Side-chain substitutions in a minibinder for AP-2 complex subunit sigma

The surface this minibinder covered on AP-2 complex subunit sigma ran from a shallow, partly hydrophobic patch, past a positively charged loop, to a stretch where exposed backbone lay beside acidic and greasy side chains. The binder spanned it with an N-terminal loop and two helices.

Target sequence: MIRFILLQNRQGKTRLSKWYVYYDDAEKVKLQNEVHRLIVCRDTKHTNFLEFRNYKIIYKRYAGLFFALCVDVSDNELTMLELIHLYVEVLDKYFGNVCELDIVFNFNKAYSIIDEMIVGGEIIETSKQVIINAVKNIELLD

Starting binder: RDIFAEFSEEQLDELDRIINEYDADMAAGVPGLSPEEIYQKHKARMHAVINEAFREFEEAANQ

Computed backbone of the complex, before any changes:
């Protein structure tokens, strides 16, 4: 199960956070700081996963952004990396040549895309076109 | 294309500068620009850096 999702820049600003288990606000801040510290100095020679408390962090860098998933140790790392790839590809298709500002200015769309892919920490949709159509249909209801 | 192309430290520093300037412009406002126009202005700047990084990455891959 996915415990939480973080999208952070190099400066440590959290641009998106999804929490599938309960944490109080102080613990959320602590987790955001710990995850950033662990991943920000890693280069392309390092694996895209690391041990984190009793869990794993699966992460990937896109430009100046770090996409991080906290998952159970029993979860498949390659499956979680493919999920990050899918999310970024959907963002890129939705926004066109996606950058950090697209997520900052349109954060509600970035969250809507996550919610079409993951419910309760479980992957429910992996089709780019289905995800994009679902998010576009939400826009039409507004 | 490979959406996860590597960026140089100079390119990453430029992206950081753009985001900081965007944050400053949004906080203070820019005379004659709406929030949407400020976003589009800085988005174009970030696209220029990202597109250059992809061009350099593709050239290195073709070596």
């Amino acid at each position: 199960m996915i415990r939480f999702i973080l999208l952070q820049n190099r400066q440590g600003k959290t641009r998106l956070s999804k929490w599938y288990v309960y944490y109080d606000d102080a613990e959320k801040v602590k987790l955001q700081n710990e995850v950033h510290r662990l991943i920000v100095c890693r280069d392309t020679k390092h694996t895209n996963f690391l041990e984190f408390r009793n869990y794993k962090i699966i992460y990937k860098r896109y430009a100046g952004l770090f996409f991080a998933l906290c998952v159970d140790v029993s979860d498949n790392e390659l499956t979680m990396l493919e999920l990050i790839h899918l999310y970024v590809e959907v963002l890129d298709k939705y926004f066109g040549n996606v950058c950090e500002l697209d997520i900052v200015f349109n954060f509600n769309k970035a969250y809507s895309i996550i919610d079409e892919m993951i419910v309760g920490g479980e992957i429910i949709e992996t089709s780019k076109q289905v995800i994009i159509n679902a998010v576009k249909n939400i826009e039409l209801l507004d | 294309r490979d959406i996860f192309a590597e960026f140089s430290e100079e390119q990453l520093d430029e992206l950081d500068r753009i985001i900081n300037e965007y944050d400053a412009d949004m906080a203070a406002g820019v005379p004659g620009l709406s929030p949407e126009e400020i976003y589009q202005k800085h988005k174009a700047r970030m696209h220029a850096v990202i597109n250059e990084a992809f061009r350099e990455f593709e050239e290195a891959a073709n070596q």

All structures here, and all gains, losses and ties in binding, were computed estimates rather than measurements.

At the start, the binder's loop rested near target Y62, V88 and D92. Its first helix ran past target R10 and Q11, and its second followed the target from N97 to N106. Each candidate was made from the best design so far, called the parent, and compared with it.

Binding-wise, the candidate with L12W and D16T in the first helix was predicted to be impaired. Tryptophan still lay against target R10, but exchanged A63 for G64 and lost the backbone hydrogen bond to R10. Threonine bonded to target Q11 in place of aspartate's salt bridge to R10, and binder D13 lost its bridge too. Leaving that arginine with less negative charge nearby may have hurt, though neither substitution was tested alone.

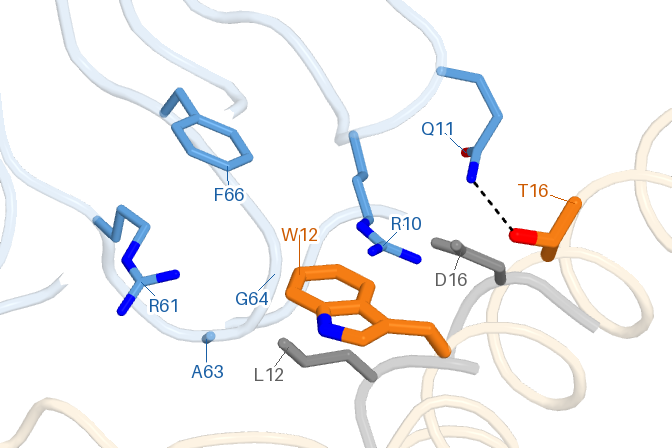
L12W and D16T near target R10, Q11, A63 and G64, with old side chains gray, new ones orange and target residues blue. Only one of the repeated predictions is pictured each time, with dashes for its possible hydrogen bonds; some don't hold up in repeat predictions, and the text doesn't count them.

Introduced into the parent's second helix, K43R produced a predicted gain in binding. Lysine had formed a salt bridge with target D102. Arginine kept it and added hydrogen bonds to the backbone of target F95 and G96. Its broad guanidinium group can donate in several directions, which probably let it serve the acid and the backbone together. This candidate became the parent.

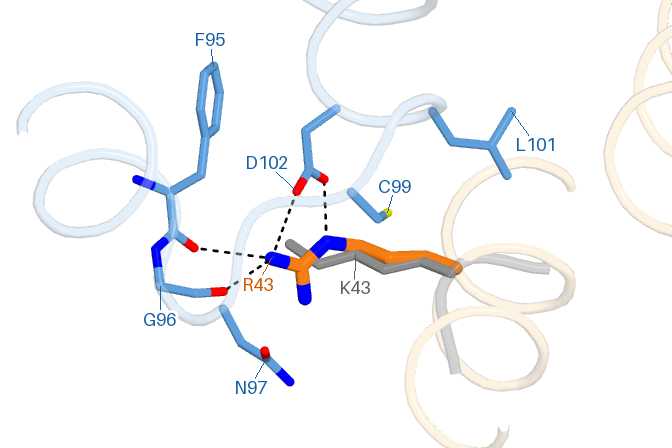
K43R beside target F95, G96 and D102.

With R43P introduced, the binder's modelled affinity fell sharply. Proline touched target L101 but gave up the bridge to D102 and the bonds to F95 and G96, while binder Y39 lost its hydrogen bond to target N106. Proline also lacks the backbone hydrogen that a helix relies on, so local distortion may have added to the cost. Arginine stayed.

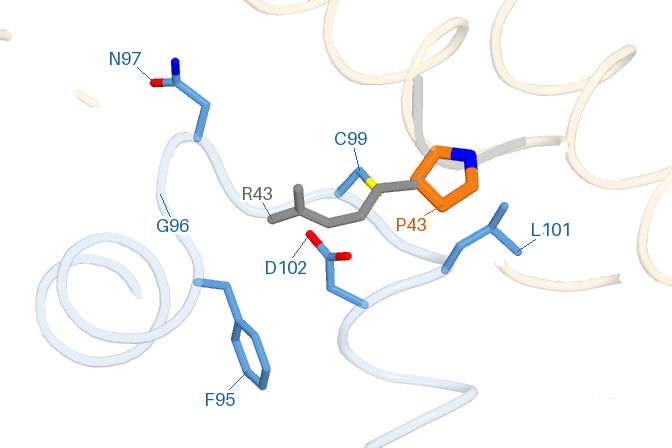
R43P with target F95, G96, L101 and D102.

As a result of H47Q, a turn further along the second helix, predicted affinity was neither gained nor lost. Histidine had bonded to the backbone of target N97 and leaned on N97 and C99. Glutamine bonded to the backbone of target G96 instead, apparently a fair exchange, and the parent kept its histidine.

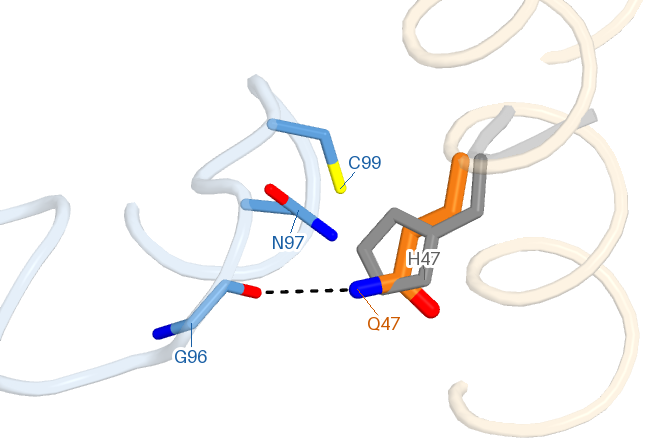
H47Q beside target G96, N97 and C99.

With D13R in the first helix, the binder was predicted to hold the target about as tightly. Aspartate's salt bridge to target R10 disappeared, and the new arginine only grazed that residue. Reversing a charge might seem costly, but binder E9 and D16 still paired with target R10 and may have been enough. The substitution was not kept.

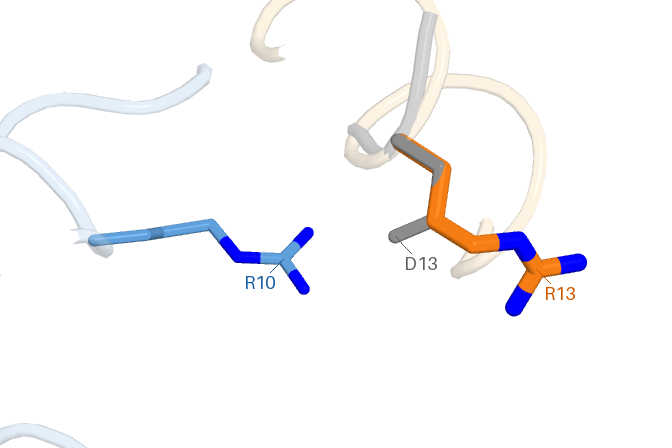
D13R next to target R10.

In computed binding, the candidate combining I3K in the loop with H42L in the second helix was essentially unchanged. Lysine preserved isoleucine's contacts with target Y62, V88 and D92, lost E89 and formed a salt bridge with D92. Its long carbon stem could plausibly stand in for a hydrophobic residue. Binder position 42 hardly reached target L101 with either side chain. Neither substitution went forward.

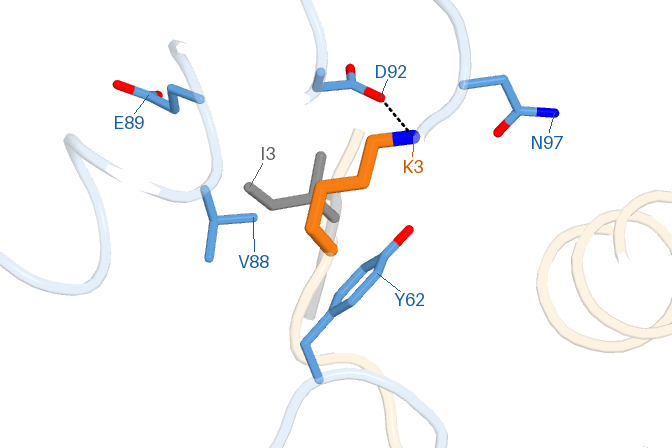
I3K among target Y62, V88, E89 and D92.

Placed in the parent, R43H produced a loss in predicted binding. Histidine managed a hydrogen bond to target D102, but neither the salt bridge nor the backbone bonds to F95 and G96. Nearby, binder Y39 loosened its hold on target D102 and N106. Being shorter and mostly uncharged, histidine seemed unable to cover the same ground, so arginine remained.

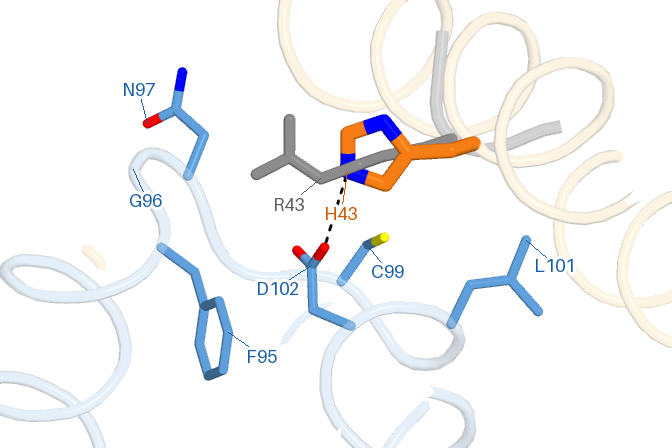
R43H near target F95, G96 and D102.

With I3L and I19S introduced, the binder's computed affinity rose. In the loop, leucine met the same target residues as isoleucine had. In the first helix, serine replaced nonpolar contact with target E100 and L101 by hydrogen bonds to N9, R15 and E100. Binder D16 also engaged target R10 and Q11 more fully, and binder M26 reached target F105. A small hydroxyl suiting this polar spot is a tempting explanation, but the credit belongs to the pair, and both entered the parent.

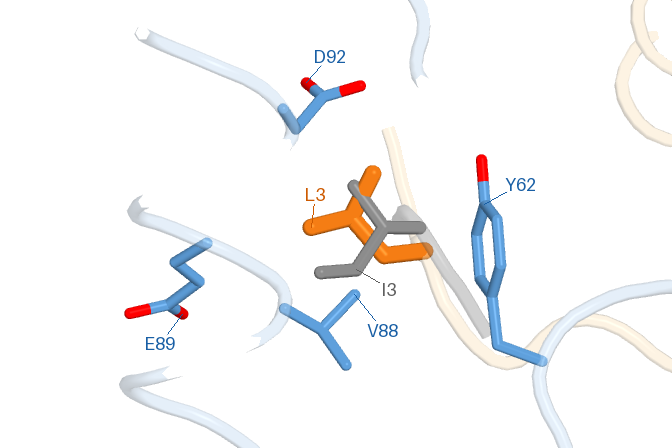
I3L against target Y62, V88, E89 and D92.

As a result of I50Q in the second helix, predicted affinity was gained. Isoleucine had simply rested on target C99. Glutamine kept that contact, reached target A63, and hydrogen-bonded to N97 and the backbone of V98, while binder F54 settled against target Y62. The amide probably satisfied polar groups that a hydrocarbon could not. This candidate became the parent.

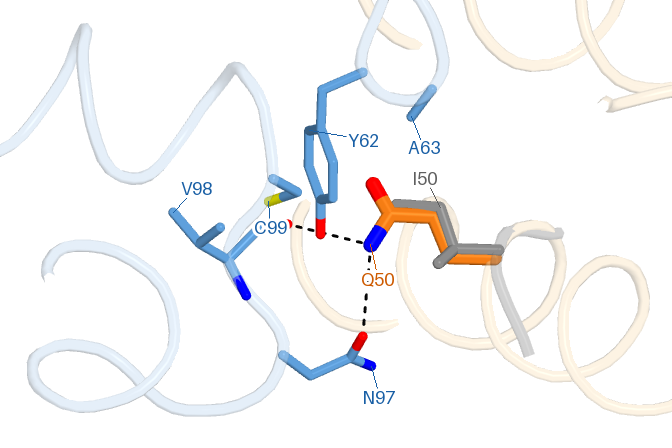
I50Q with target A63, N97, V98 and C99.

With Y22F in the first helix, the modelled binder appeared to bind just as tightly. Both rings lay against target L101 and V104, suggesting that this hydrophobic patch had little use for the tyrosine hydroxyl. The parent was left as it was.

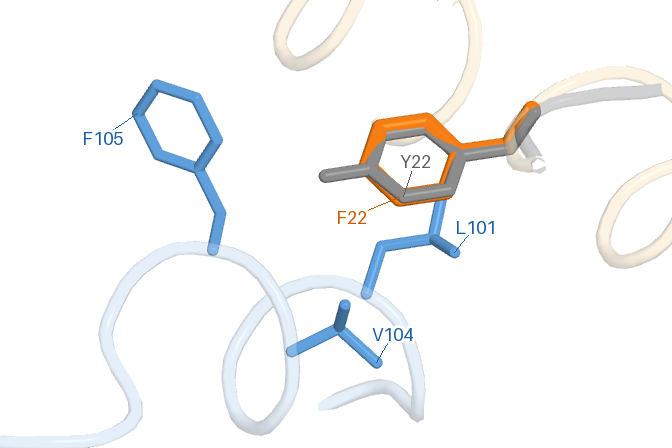
Y22F beside target L101, V104 and F105.

For binding, the D23G candidate was predicted to be about level with the parent. Aspartate had formed salt bridges from the first helix to target K13 and R15, whereas glycine made no lasting contact. Binder S19 also lost its bond to target N9. The contacts do not explain why these losses were tolerated, and aspartate was retained.

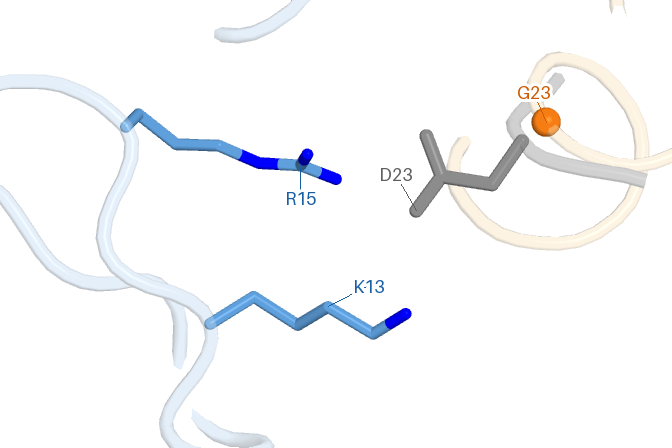
D23G near target K13 and R15.

Introduced into the parent, L12Y produced no net change in computed binding. Leucine had leaned on target R10, while tyrosine leaned on target R61, and binder L15 came away from target A63. Exchanging one arginine's surface for another's may have been roughly an even trade. Leucine stayed.

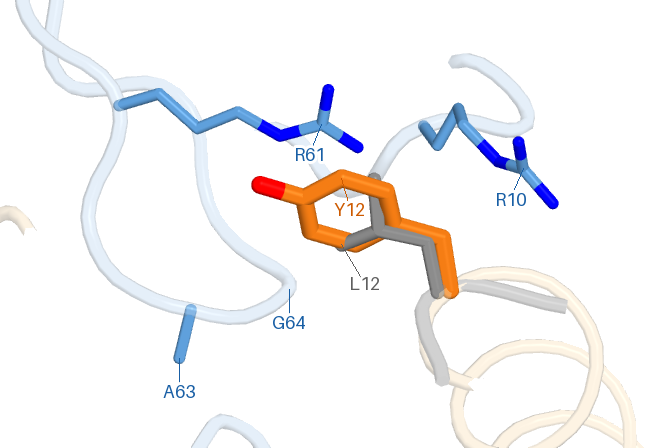
L12Y with target R10, R61 and A63.

With S19Q introduced, the binder's expected affinity held steady. Glutamine kept serine's hydrogen bonds to target N9 and R15 and added others to Q11 and K13, but touched E100 without bonding to it. The richer network brought no clear benefit, perhaps because a long, flexible side chain costs more to hold still. The parent kept serine.

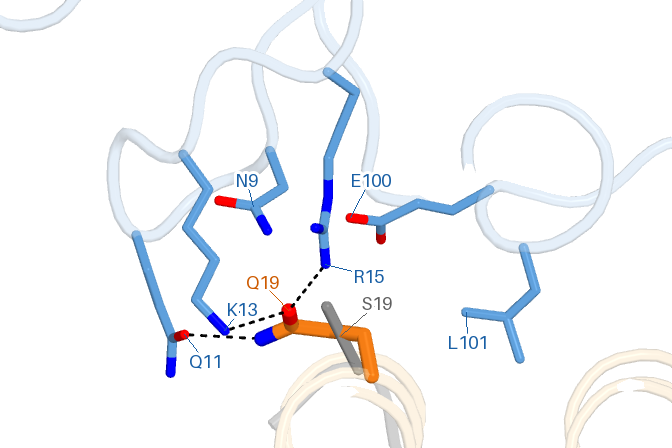
S19Q among target N9, Q11, K13, R15 and E100.

As a result of L12E and H47Q together, modelled affinity was lost. Locally both looked reasonable: glutamate added salt bridges to target R10 and R61, and glutamine bonded to the backbone of target G96 and N97, though it left C99. In the binder's loop, however, L3 slipped off target Y62 and E89, and F4 off target K60. Since H47Q had been neutral in an earlier parent, suspicion falls more on the glutamate and the disturbed loop. The pair was dropped.

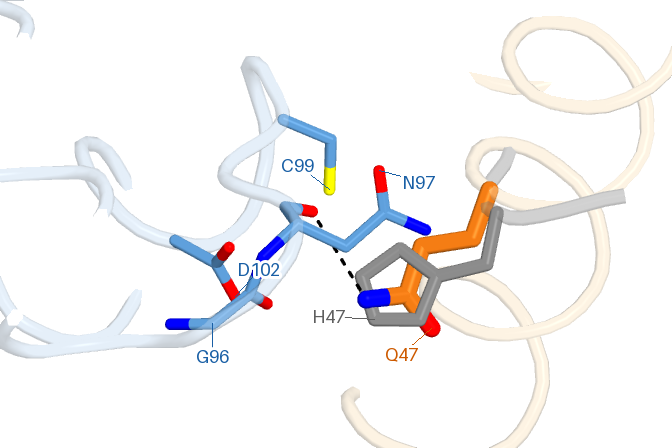
H47Q near target G96, N97, C99 and D102.

With L12Q and D13E, the binder was predicted to bind less tightly. Glutamine stayed against target R10 as leucine had, but the longer acid at binder position 13 failed to keep its salt bridge. Binder L3 again lost target Y62 and E89, and binder F4 lost target V88. Because D13R had shed the same bridge without penalty, the loosened loop seems the likelier cause. Neither substitution was kept.

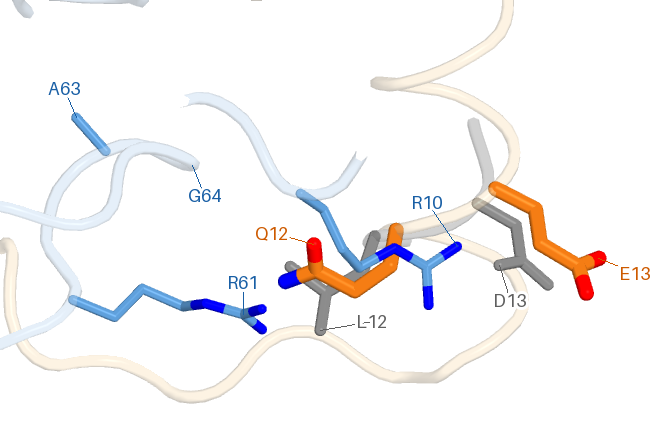
L12Q and D13E beside target R10, R61 and A63.

Binding-wise, the candidate carrying L12W and N51R was computed to be impaired. Tryptophan extended from target R10 to G64 and F66, while arginine in the second helix gave up asparagine's hydrogen bond to target N97 and found no stable partner. Binder L3 gained a backbone bond to target A63 but left Y62 and E89, and binder F4 left target K60. Either substitution could have been responsible, and the parent stood.

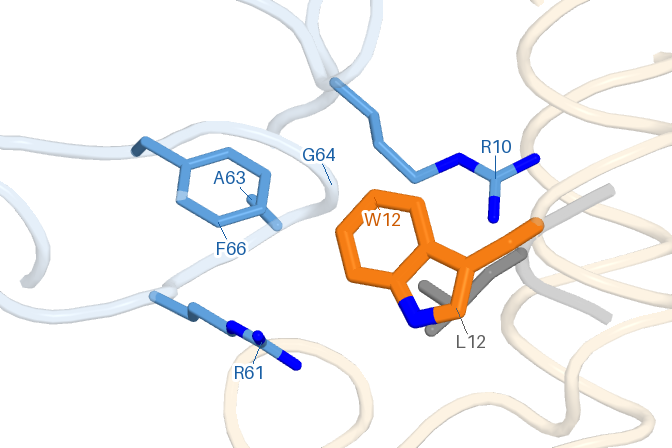
L12W with target R10, G64 and F66.

Introduced alone into the current parent, H47Q produced no net change in predicted binding. Glutamine kept histidine's contacts with target N97, lost C99 and added a backbone bond to G96, which may have offset binder Q50 and N51 losing their bonds to target N97. This supported the idea that L12E had driven the earlier pair's decline, alone or in combination. Histidine remained.

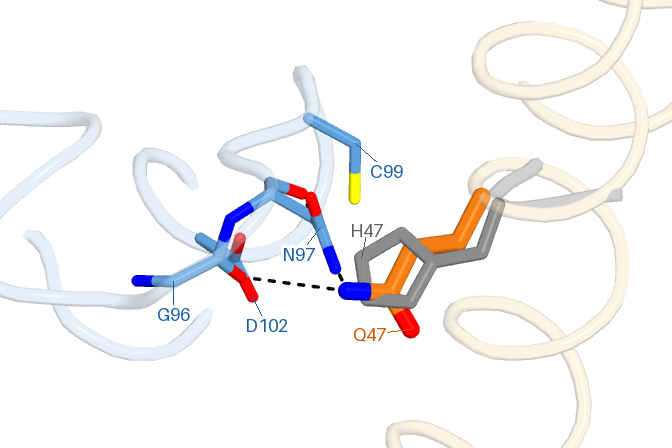
H47Q alongside target G96, N97 and C99.

With E36N introduced in the second helix, the binder's computed affinity held steady. Glutamate and asparagine both rested against target F105, suggesting that this contact with an aromatic ring did not depend on a negative charge. The parent kept glutamate.

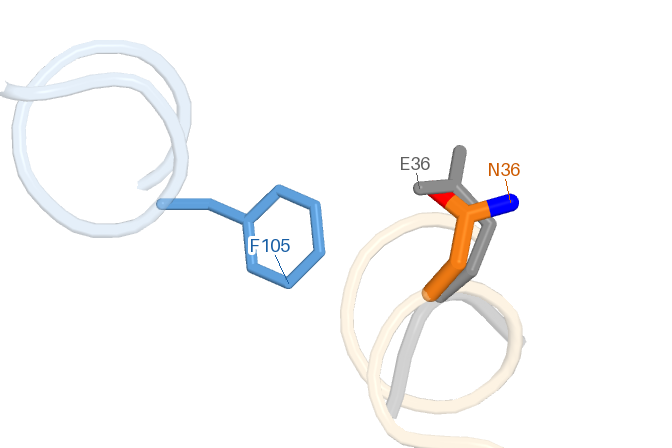
E36N next to target F105.

The best design overall carried I3L, I19S, K43R and I50Q. It was predicted to bind far better than the starting design, and its interface was modelled with confidence.

Final binder: RDLFAEFSEEQLDELDRISNEYDADMAAGVPGLSPEEIYQKHRARMHAVQNEAFREFEEAANQ

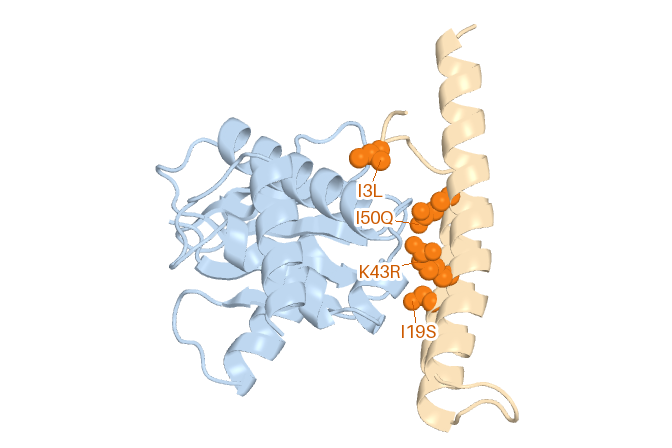
The whole final complex, with the target pale blue, the binder pale orange and side chains that differ from the start as orange spheres.

On this target, the predictions favor a second helix with long polar side chains that reach the exposed backbone from target F95 to V98. The clearest cases were arginine at binder position 43, which also paired with target D102, and glutamine at position 50. Binder position 47 accepted histidine or glutamine. Around these, binder Y22, M26, Y39 and M46 covered the hydrophobic surface near target L101 and F105, with phenylalanine serving equally at position 22.

Elsewhere, the predictions favor leucine at binder position 3 together with a hydrogen-bonding residue at 19, either serine or glutamine. They also appear to favor keeping binder L3 and F4 seated around target Y62, and some acidic partners near target R10, although the acids at binder positions 13 and 23 were individually dispensable.

They argue against histidine and especially proline at binder position 43. Position 12 calls for care: tyrosine alone was tolerated, but every paired substitution involving it lowered predicted binding and cost the binder's loop some of its packing, even when the new side chain made attractive contacts of its own.